Mutations in an antibody Fv directed against a DUF86 domain-containing protein

The binder, an antibody Fv, covers the C-terminal helix of its target, together with part of the N-terminal helix and a loop leading into another helical segment. This surface presents several leucines among lysines and acidic side chains. The target is a DUF86 domain-containing protein from unclassified Candidatus Omnitrophota.

Target sequence: MIDKEKIKNKIAIIKENLSELEKMKSLTLKDLSCNLRDLAAAKYFIRTSIEAMIDIGSHIIAKNLLGVPSTNVEIMITLAEKEVIPHSHLDTYVKMVKYRNRLTHFYSKVEPEEIYEIIQNHLSDFESFIQDILLYLDKISA

Starting Fv: VH: EVQLVESGGGLVQPKGSLKLSCAASGFTSDSYWENWVRQAPGKGLEWVARILDKVFDSVTYYADSVKDRFTISRDDSQSMLYLQMNNLKTEDTAMYYCVRNAFKYWGQGTSVTVSS VL: DIQMTQSPASLSASVGETVTITCRASGNVGIYLAWFQQKQGKSPQLLVYNANKLADGVPSRFSGSGSGTQYSLKINSLQPEDFGSYYCQHYGLSSSTFGGGTKLEIK

This is the structural model for those sequences.
């Protein structure tokens, strides 16, 4: 049985991180490149938000016996196959999961330009995932 | 066996107020999102308002046409959904439906007429 | 808010015919599209959710299709009980929008 409180708590983490990332939209690329604390904070907020997405997906798959994915990418694929998320969103969420791996395993090679691009242009992808999950939860709550 | 029954409709004058109720029975939990949908005579369907379950803090959403005039609320202990309608206008005349679970369950509706 | 343009507004067809009703959204609605049937004097009934999934108990002669902004409901081999009005609906978290409806009448 899906634990809605657990999912709510993970969503709250994402929303809190998005609030901080939205404030960072006012930073220029130079500001971000020249301030190690701001850059580290942005990387942290992005990474932990994607981890929360993965945790939500893993929880849904496990509690609904939807499969046994072996990778975080396979979690997103399974969510799309079981129509927890729309197939049209799958490529975006896969890219996000792969980017979390980059932030973890290639941290020093992540350029400030990459983080700046995400802050300016891709925060809505987190909101889309939240909406997908919430609409799924409404649908199955019969 | 599941049932939604609306009540509280009637004739009311413009700028008046009316409170609609919806009694739910046969449902196994309170983990539902609930909606009001209305249909003016001879017209199509219009979504009015939504309230989320307690896990999501009973957050409310409203159509622009009713925002600041209507208030949706719920009482899970009595299995009741409410719609408080204030400052009523003639364009609010409609059949009002109580709707649950991603629009899967509908009541039979209660009629509201706003006329002098 | 997303606007839903439904066509045709009315349609006449004979028992046994196949009909198609369309909905166009003012923006991309993805899978968050539903279809409802409403018989005269009755509450609406969910036919299709998530663009192409039949609700429980809905005959297989009904099918939904489409993606992005263009969606269709197809009714194969019309039966006498299929008369009534049909509505498309976009549903999101904070709002929901119905199409204007299609009245299906028998010839």
């Amino acid at each position: 049985m899906i634990d809605k409180e657990k999912i709510k708590n993970k969503i709250a983490i994402i929303k809190e991180n998005l609030s901080e990332l939205e404030k960072m939209k006012s930073l220029t690329l130079k500001d971000l490149s020249c301030n190690l604390r701001d850059l580290a904070a942005a990387k942290y907020f992005i990474r932990t938000s994607i981890e929360a997405m993965i945790d939500i997906g893993s929880h849904i798959i496990a509690k609904n016996l939807l499969g046994v994915p072996s990778t975080n990418v396979e979690i997103m694929i399974t969510l799309a196959e079981k129509e927890v998320i729309p197939h049209s969103h799958l490529d975006t969420y896969v890219k996000m999961v792969k980017y979390r791996n980059r932030l973890t395993h290639f941290y020093s090679k992540v350029e400030p330009e990459e983080i700046y691009e995400i802050i300016q242009n891709h925060l809505s992808d987190f909101e889309s995932f939240i909406q997908d999950i919430l609409l799924y939860l409404d649908k199955i709550s019969a | 066996e599941v049932q939604l029954v609306e009540s509280g409709g009637g004739l009311v004058q413009p700028k008046g107020s009316l409170k609609l109720s919806c009694a739910a029975s046969g449902f196994t939990s309170d983990s539902y999102w609930e909606n009001w949908v209305r249909q003016a005579p001879g017209k199509g369907l219009e979504w009015v308002a939504r309230i989320l379950d307690k896990v999501f803090d009973s957050v409310t959403y409203y159509a622009d046409s009713v925002k600041d005039r209507f208030t949706i609320s719920r009482d899970d202990s009595q299995s009741m959904l409410y719609l408080q309608m204030n400052n009523l206008k003639t364009e609010d005349t409609a059949m009002y439906y109580c709707v649950r679970n991603a629009f899967k369950y509908w009541g039979q509706g209660t009629s509201v007429t706003v006329s002098s | 808010d997303i606007q839903m343009t439904q066509s045709p507004a009315s349609l006449s067809a004979s028992v046994g015919e196949t009909v198609t009703i369309t909905c166009r959204a003012s923006g991309n609605v993805g899978i968050y599209l539903a279809w409802f049937q409403q018989k005269q004097g009755k509450s609406p009934q969910l036919l299709v959710y998530n663009a192409n999934k039949l609700a429980d108990g809905v005959p297989s002669r009904f099918s939904g299709s489409g993606s992005g902004t263009q969606y269709s409901l197809k009714i194969n081999s019309l039966q006498p009980e299929d008369f009534g009005s049909y509505y498309c609906q976009h549903y999101g978290l904070s709002s929901s929008t119905f199409g204007g409806g299609t009245k299906l009448e028998i010839k």

Residues are numbered sequentially along each chain, not by an antibody scheme. In the starting design, heavy-chain Asp53 and Asp57 form salt bridges with target Lys4 and Lys8, respectively. Heavy-chain Trp33 and Phe56 and light-chain Tyr32 and Leu93 together cover target Leu134, Leu135 and Leu137, while light-chain Lys53 pairs with target Glu83. All structures and effects described here are computed, and none is confirmed by experiment. Each mutant is made from the running best and compared with it.

(1) Heavy-chain Asp57Arg with light-chain Tyr91Phe is predicted to destabilize the complex greatly. In CDR-H2, Asp57 pairs with target Lys8, so arginine plausibly replaces attraction with repulsion. In CDR-L3, Tyr91 only grazes target Leu135. The mutant cannot be placed reliably on the target, so its contacts are unknown, and neither mutation can be blamed alone. The starting design remains the running best.

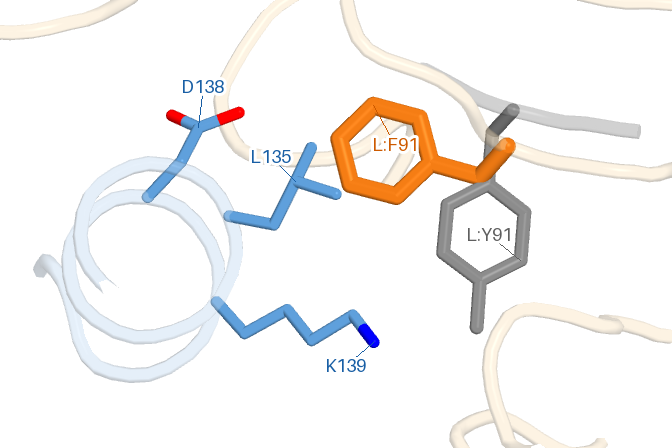
Light-chain Tyr91Phe, with the old side chain in gray, the new one in orange, and target Leu135, Asp138 and Lys139 in blue. In every panel, a dashed line is a polar contact in that particular model; the text follows the consensus of the predictions, so the two can differ.

(2) With heavy-chain Tyr32Val and Trp33Phe, both in CDR-H1, predicted affinity rises sharply. Tyr32 hardly reaches target Ser141, whereas valine rests against target Leu137 and Asp138. Phenylalanine keeps the tryptophan's contacts with target Leu134 and Asp138, adds Leu135, and hydrogen-bonds to Asp138 through its backbone. Heavy-chain Ser31 loses a backbone hydrogen bond to target Ser141. The smaller side chains may let the loop settle closer to the helix, although their contributions are not separated. Both mutations are carried forward.

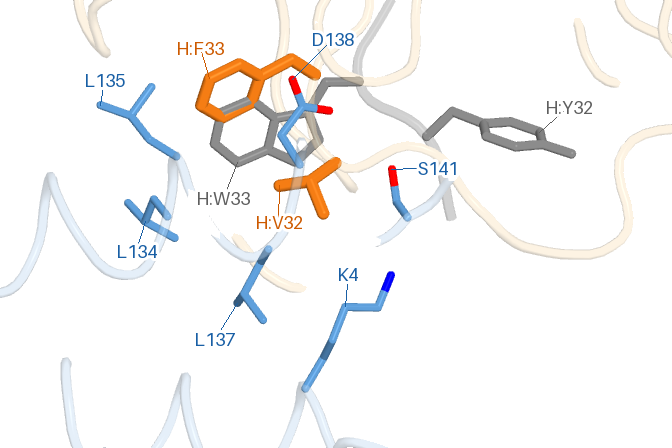
Heavy-chain Tyr32Val and Trp33Phe beside target Leu134, Leu135, Leu137, Asp138 and Ser141.

(3) Heavy-chain Asp30Tyr leaves predicted binding essentially unchanged. Either residue at this CDR-H1 position only brushes target Lys4 and Ser141, suggesting a peripheral site where neither charge nor ring matters much. Elsewhere, light-chain Tyr91 gains a hydrogen bond to target Asp138, and heavy-chain Ser29 loses one to the backbone of target Ser141. The mutation is not kept.

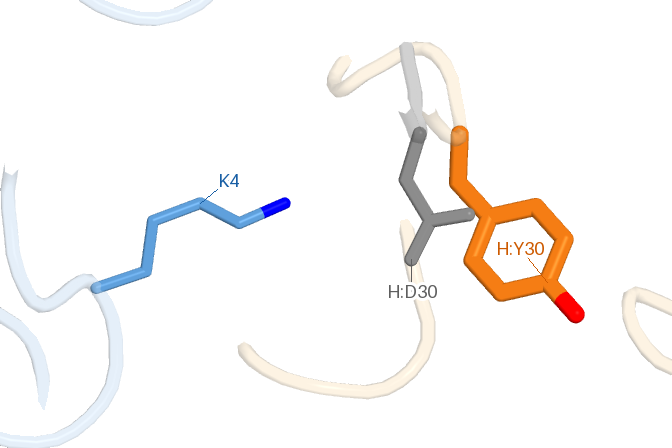
Heavy-chain Asp30Tyr with target Lys4.

(4) The mutant combining heavy-chain Val32Ile and light-chain Leu93Gly ranks lower. Isoleucine retains the valine's contacts, reaches target Lys4 and makes a backbone hydrogen bond to target Asp138. In CDR-L3, glycine gives up the leucine's packing against target Gln131 and Leu134, offering only a backbone hydrogen bond to Gln131. Heavy-chain Phe56 also leaves target Leu137. Reduced cover of the target leucines may outweigh new CDR-H1 contacts at the target's C-terminus. Both mutations are dropped.

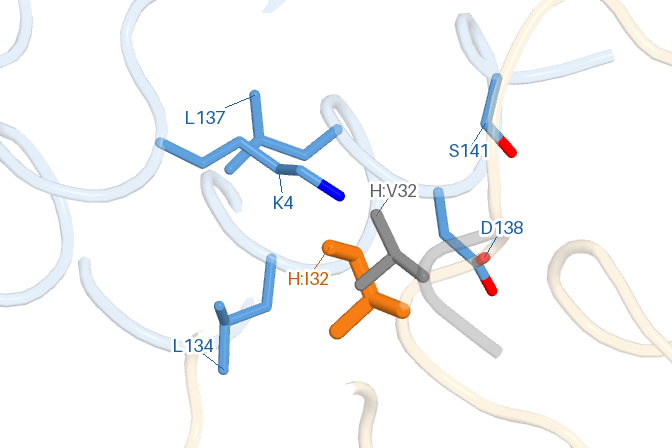
Heavy-chain Val32Ile among target Lys4, Leu134, Leu137, Asp138 and Ser141.

(5) Light-chain Gly30Asp is computed to be favorable. Glycine at this CDR-L1 position has no lasting contact, whereas aspartate lies against target His89 and hydrogen-bonds to it. Heavy-chain Ser31 also gains a hydrogen bond to target Asp138. The improvement belongs to this single mutation, probably because the carboxylate supplies an acceptor for donors at the edge of the site. The mutant becomes the running best.

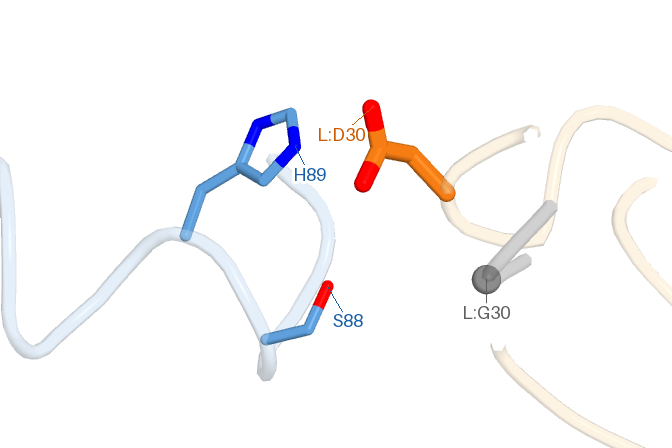
Light-chain Gly30Asp with target Ser88 and His89.

(6) When heavy-chain Asp53Trp accompanies light-chain Ile31Met, predicted affinity falls. Tryptophan in CDR-H2 still touches target Lys4 but cannot reproduce the aspartate's salt bridge. In CDR-L1, the branched isoleucine sits against target Pro86, while the more flexible methionine finds no consistent partner. Either loss could explain the result, and the running best is retained.

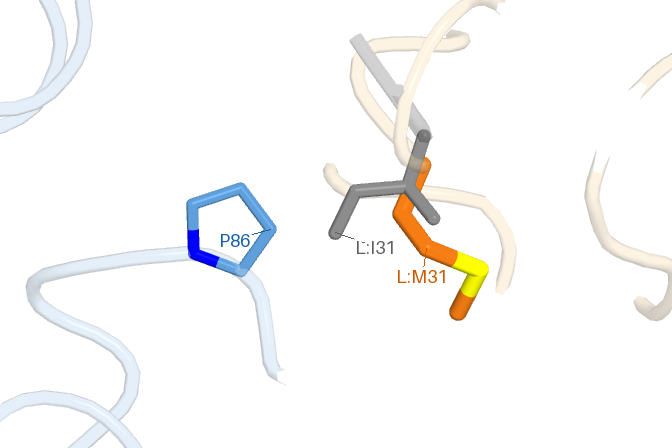
Light-chain Ile31Met with target Pro86.

(7) Light-chain Tyr49Gln and Gly92Pro together reduce predicted binding. The framework tyrosine lies against target Lys139, a contact that glutamine does not maintain. In CDR-L3, glycine skims target Gln131 and Leu135, and proline skims only Gln131. Neighboring contacts shift in both directions. Removing a ring from the lysine's aliphatic stem may be costly, as may constraining the loop with proline. Neither mutation is adopted.

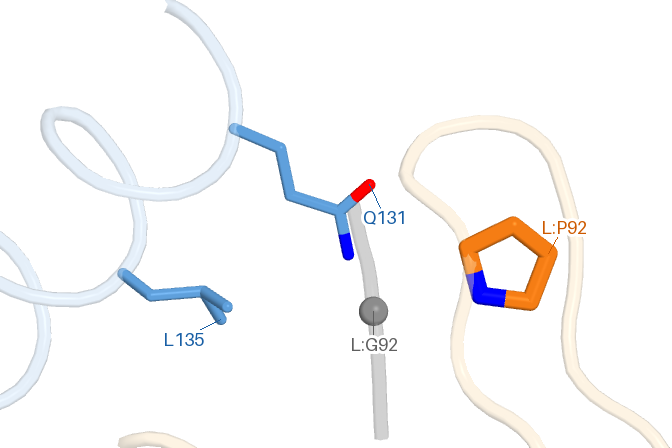
Light-chain Gly92Pro near target Gln131 and Leu135.

(8) Heavy-chain Asn101Ile plus light-chain Tyr49Phe ranks about level with the running best. In CDR-H3, asparagine hydrogen-bonds to the side chain and backbone of target Ser141 and touches Ala142, whereas isoleucine simply rests against both. Phenylalanine preserves the contact with target Lys139, suggesting that the ring at light-chain position 49 matters more than its hydroxyl. The pair is set aside.

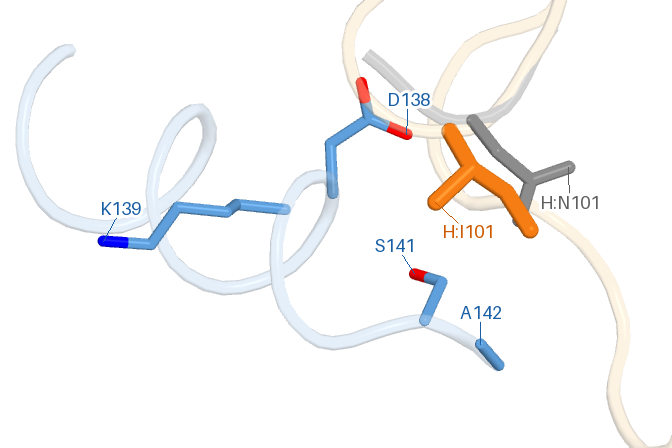
Heavy-chain Asn101Ile with target Asp138, Lys139, Ser141 and Ala142.

(9) For heavy-chain Ser29Gly with Val32Leu, predicted affinity is about the same. Glycine loses the serine's hydrogen bond to the backbone of target Ser141. Leucine extends the valine's packing to target Leu134 but lacks the backbone hydrogen bond to target Asp138 that valine makes in the running best. These CDR-H1 changes may offset one another or may each matter little. Neither is retained.

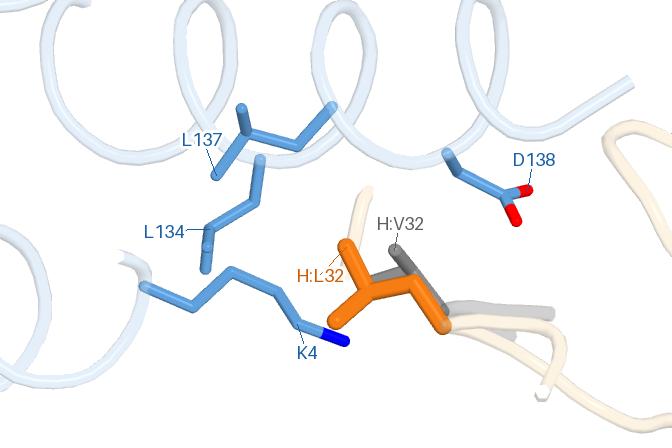
Heavy-chain Val32Leu beside target Lys4, Leu134, Leu137 and Asp138.

(10) Heavy-chain Asn101Arg with light-chain Tyr32Asn is computed to be roughly neutral. Arginine keeps a hydrogen bond to the backbone of target Ser141 and lies along Ser141 and Ala142. In CDR-L1, the tyrosine's contacts with target Pro86, Asp132 and Leu135 give way to a hydrogen bond from asparagine to target Lys139. New hydrogen bonds from light-chain Asp30 and heavy-chain Ser29 to the target backbone may compensate. The running best stands.

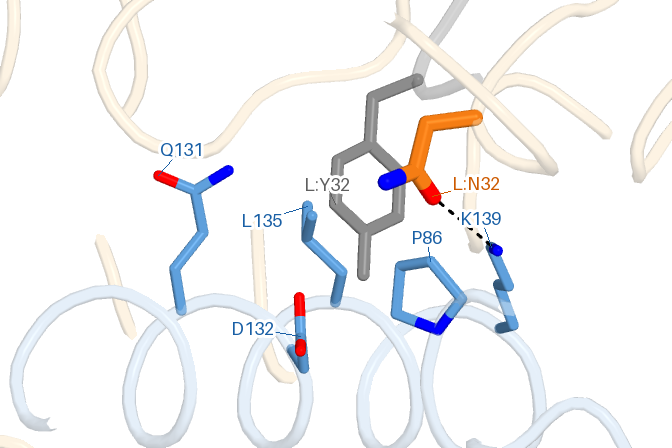
Light-chain Tyr32Asn among target Pro86, Gln131, Asp132, Leu135 and Lys139.

(11) With heavy-chain Val32Ala and Asn101Ala, predicted binding is about unchanged. Ala32 loses the valine's hold on target Leu137 and Asp138 and merely grazes Ser141. Ala101 keeps contact with target Ala142 but forfeits the hydrogen bonds to Ser141. Heavy-chain Phe33 also loses its contact with target Leu135 and its hydrogen bond to Asp138, while heavy-chain Val55 gains a backbone hydrogen bond to target Lys8. The contacts do not readily explain this tolerance. The mutations are not carried forward.

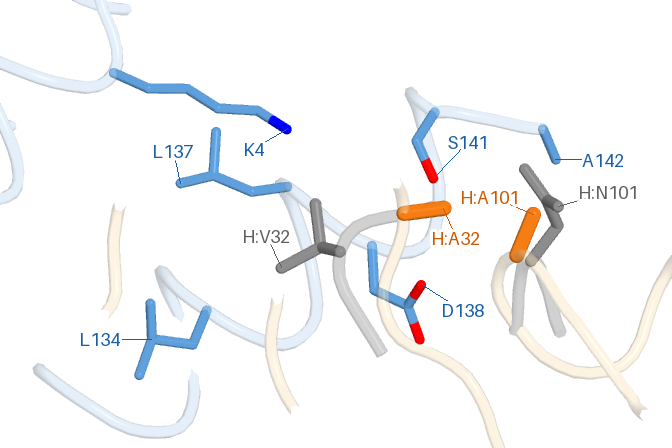
Heavy-chain Val32Ala and Asn101Ala with target Leu137, Asp138, Ser141 and Ala142.

(12) The mutant bearing heavy-chain Val32Tyr and light-chain Asp30Arg ranks far lower. The restored tyrosine lies against target Ser141 instead of Leu137 and Asp138. Arginine loses the aspartate's hydrogen bond to target His89 and makes only glancing contacts with target His89, Ser124, Asp125 and Ser128. Heavy-chain Ala102 and light-chain Tyr49 also lose packing against the C-terminal helix. Tyrosine may be too bulky to seat there, and arginine cannot serve as an acceptor, but their shares of the loss are unresolved. Both are discarded.

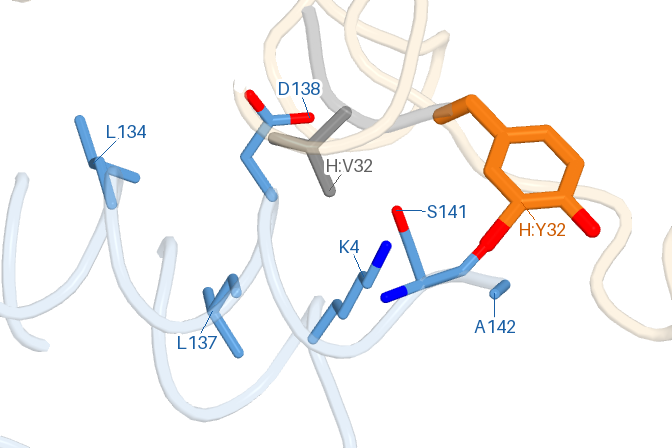
Heavy-chain Val32Tyr near target Leu134, Leu137, Asp138 and Ser141.

(13) Light-chain Asn50Gly with Gly92Glu is predicted to stabilize the complex. In CDR-L2, position 50 trades a marginal contact with target Lys139 for one with target Glu83. In CDR-L3, glutamate only skims target Gln131 and Leu135, as glycine does. These contacts do not explain the gain, which may be indirect. Light-chain Asp30 shifts from target His89 to hydrogen bonds with the backbone of target His87 and Ser88, and heavy-chain Val55 gains a backbone hydrogen bond to target Lys8. Both mutations enter the running best.

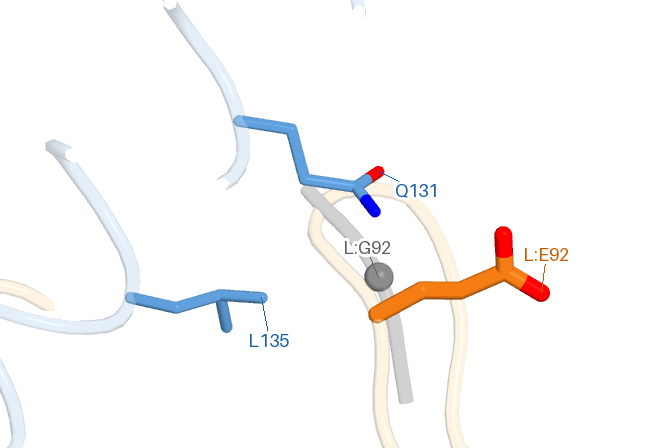
Light-chain Gly92Glu near target Gln131 and Leu135.

(14) With heavy-chain Phe33Tyr and light-chain Asp30Tyr, predicted affinity falls steeply. Heavy-chain Tyr33 holds target Leu134 and Asp138 but loses Leu135, perhaps because a hydroxyl suits this nonpolar patch poorly. Light-chain Tyr30 exchanges the aspartate's packing against target Pro86 and hydrogen bonds to His87 and Ser88 for a backbone hydrogen bond to His89. Either mutation may contribute, although mutant 11 loses the same Leu135 contact without a net penalty. Neither is kept.

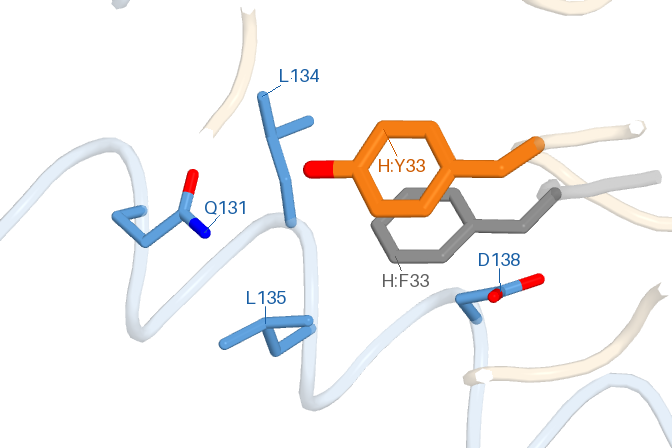
Heavy-chain Phe33Tyr with target Gln131, Leu134, Leu135 and Asp138.

The best design overall is mutant 13, which carries heavy-chain Tyr32Val and Trp33Phe and light-chain Gly30Asp, Asn50Gly and Gly92Glu. It ranks far higher than the starting design, and its interface is predicted with confidence.

Final Fv: VH: EVQLVESGGGLVQPKGSLKLSCAASGFTSDSVFENWVRQAPGKGLEWVARILDKVFDSVTYYADSVKDRFTISRDDSQSMLYLQMNNLKTEDTAMYYCVRNAFKYWGQGTSVTVSS VL: DIQMTQSPASLSASVGETVTITCRASGNVDIYLAWFQQKQGKSPQLLVYGANKLADGVPSRFSGSGSGTQYSLKINSLQPEDFGSYYCQHYELSSSTFGGGTKLEIK

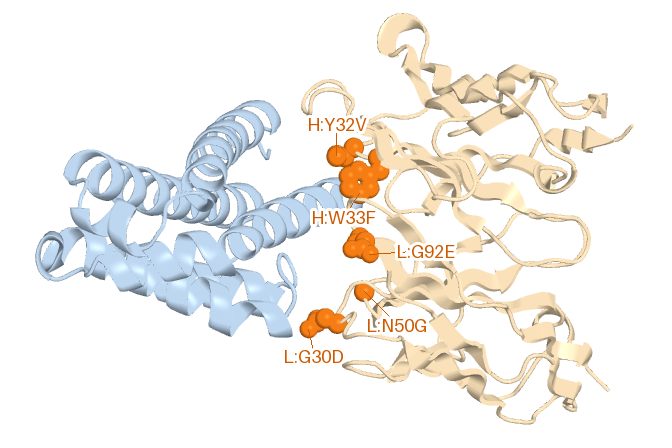
The final complex, with the target in pale blue, the binder in pale orange, and side chains that differ from the start as orange spheres.

Against this target, the predictions favor nonpolar cover of Leu134, Leu135 and Leu137 on the C-terminal helix, supplied by heavy-chain Val32, Phe33 and Phe56 and light-chain Tyr32 and Leu93. Phenylalanine appears preferable to tryptophan or tyrosine at heavy-chain position 33. At heavy-chain position 32, avoiding tyrosine seems more important than any particular contact, since alanine and leucine are tolerated. Both preferences are inferred from paired mutations.

Around this core, the predictions favor aspartates at heavy-chain positions 53 and 57, facing target Lys4 and Lys8, and at light-chain position 30, beside target Pro86 to His89. Only the last is supported by an isolated mutation. They also favor keeping light-chain Ile31 against target Pro86, an aromatic ring at light-chain position 49 against target Lys139, and the light-chain pair Gly50 and Glu92. Heavy-chain positions 30 and 101 appear permissive, and light-chain Tyr32 is replaceable in one combination. The changes to avoid, each seen in a lower-ranking double mutant, include arginine or an aromatic residue in place of the favored aspartates, proline at light-chain position 92, and glycine at light-chain position 93.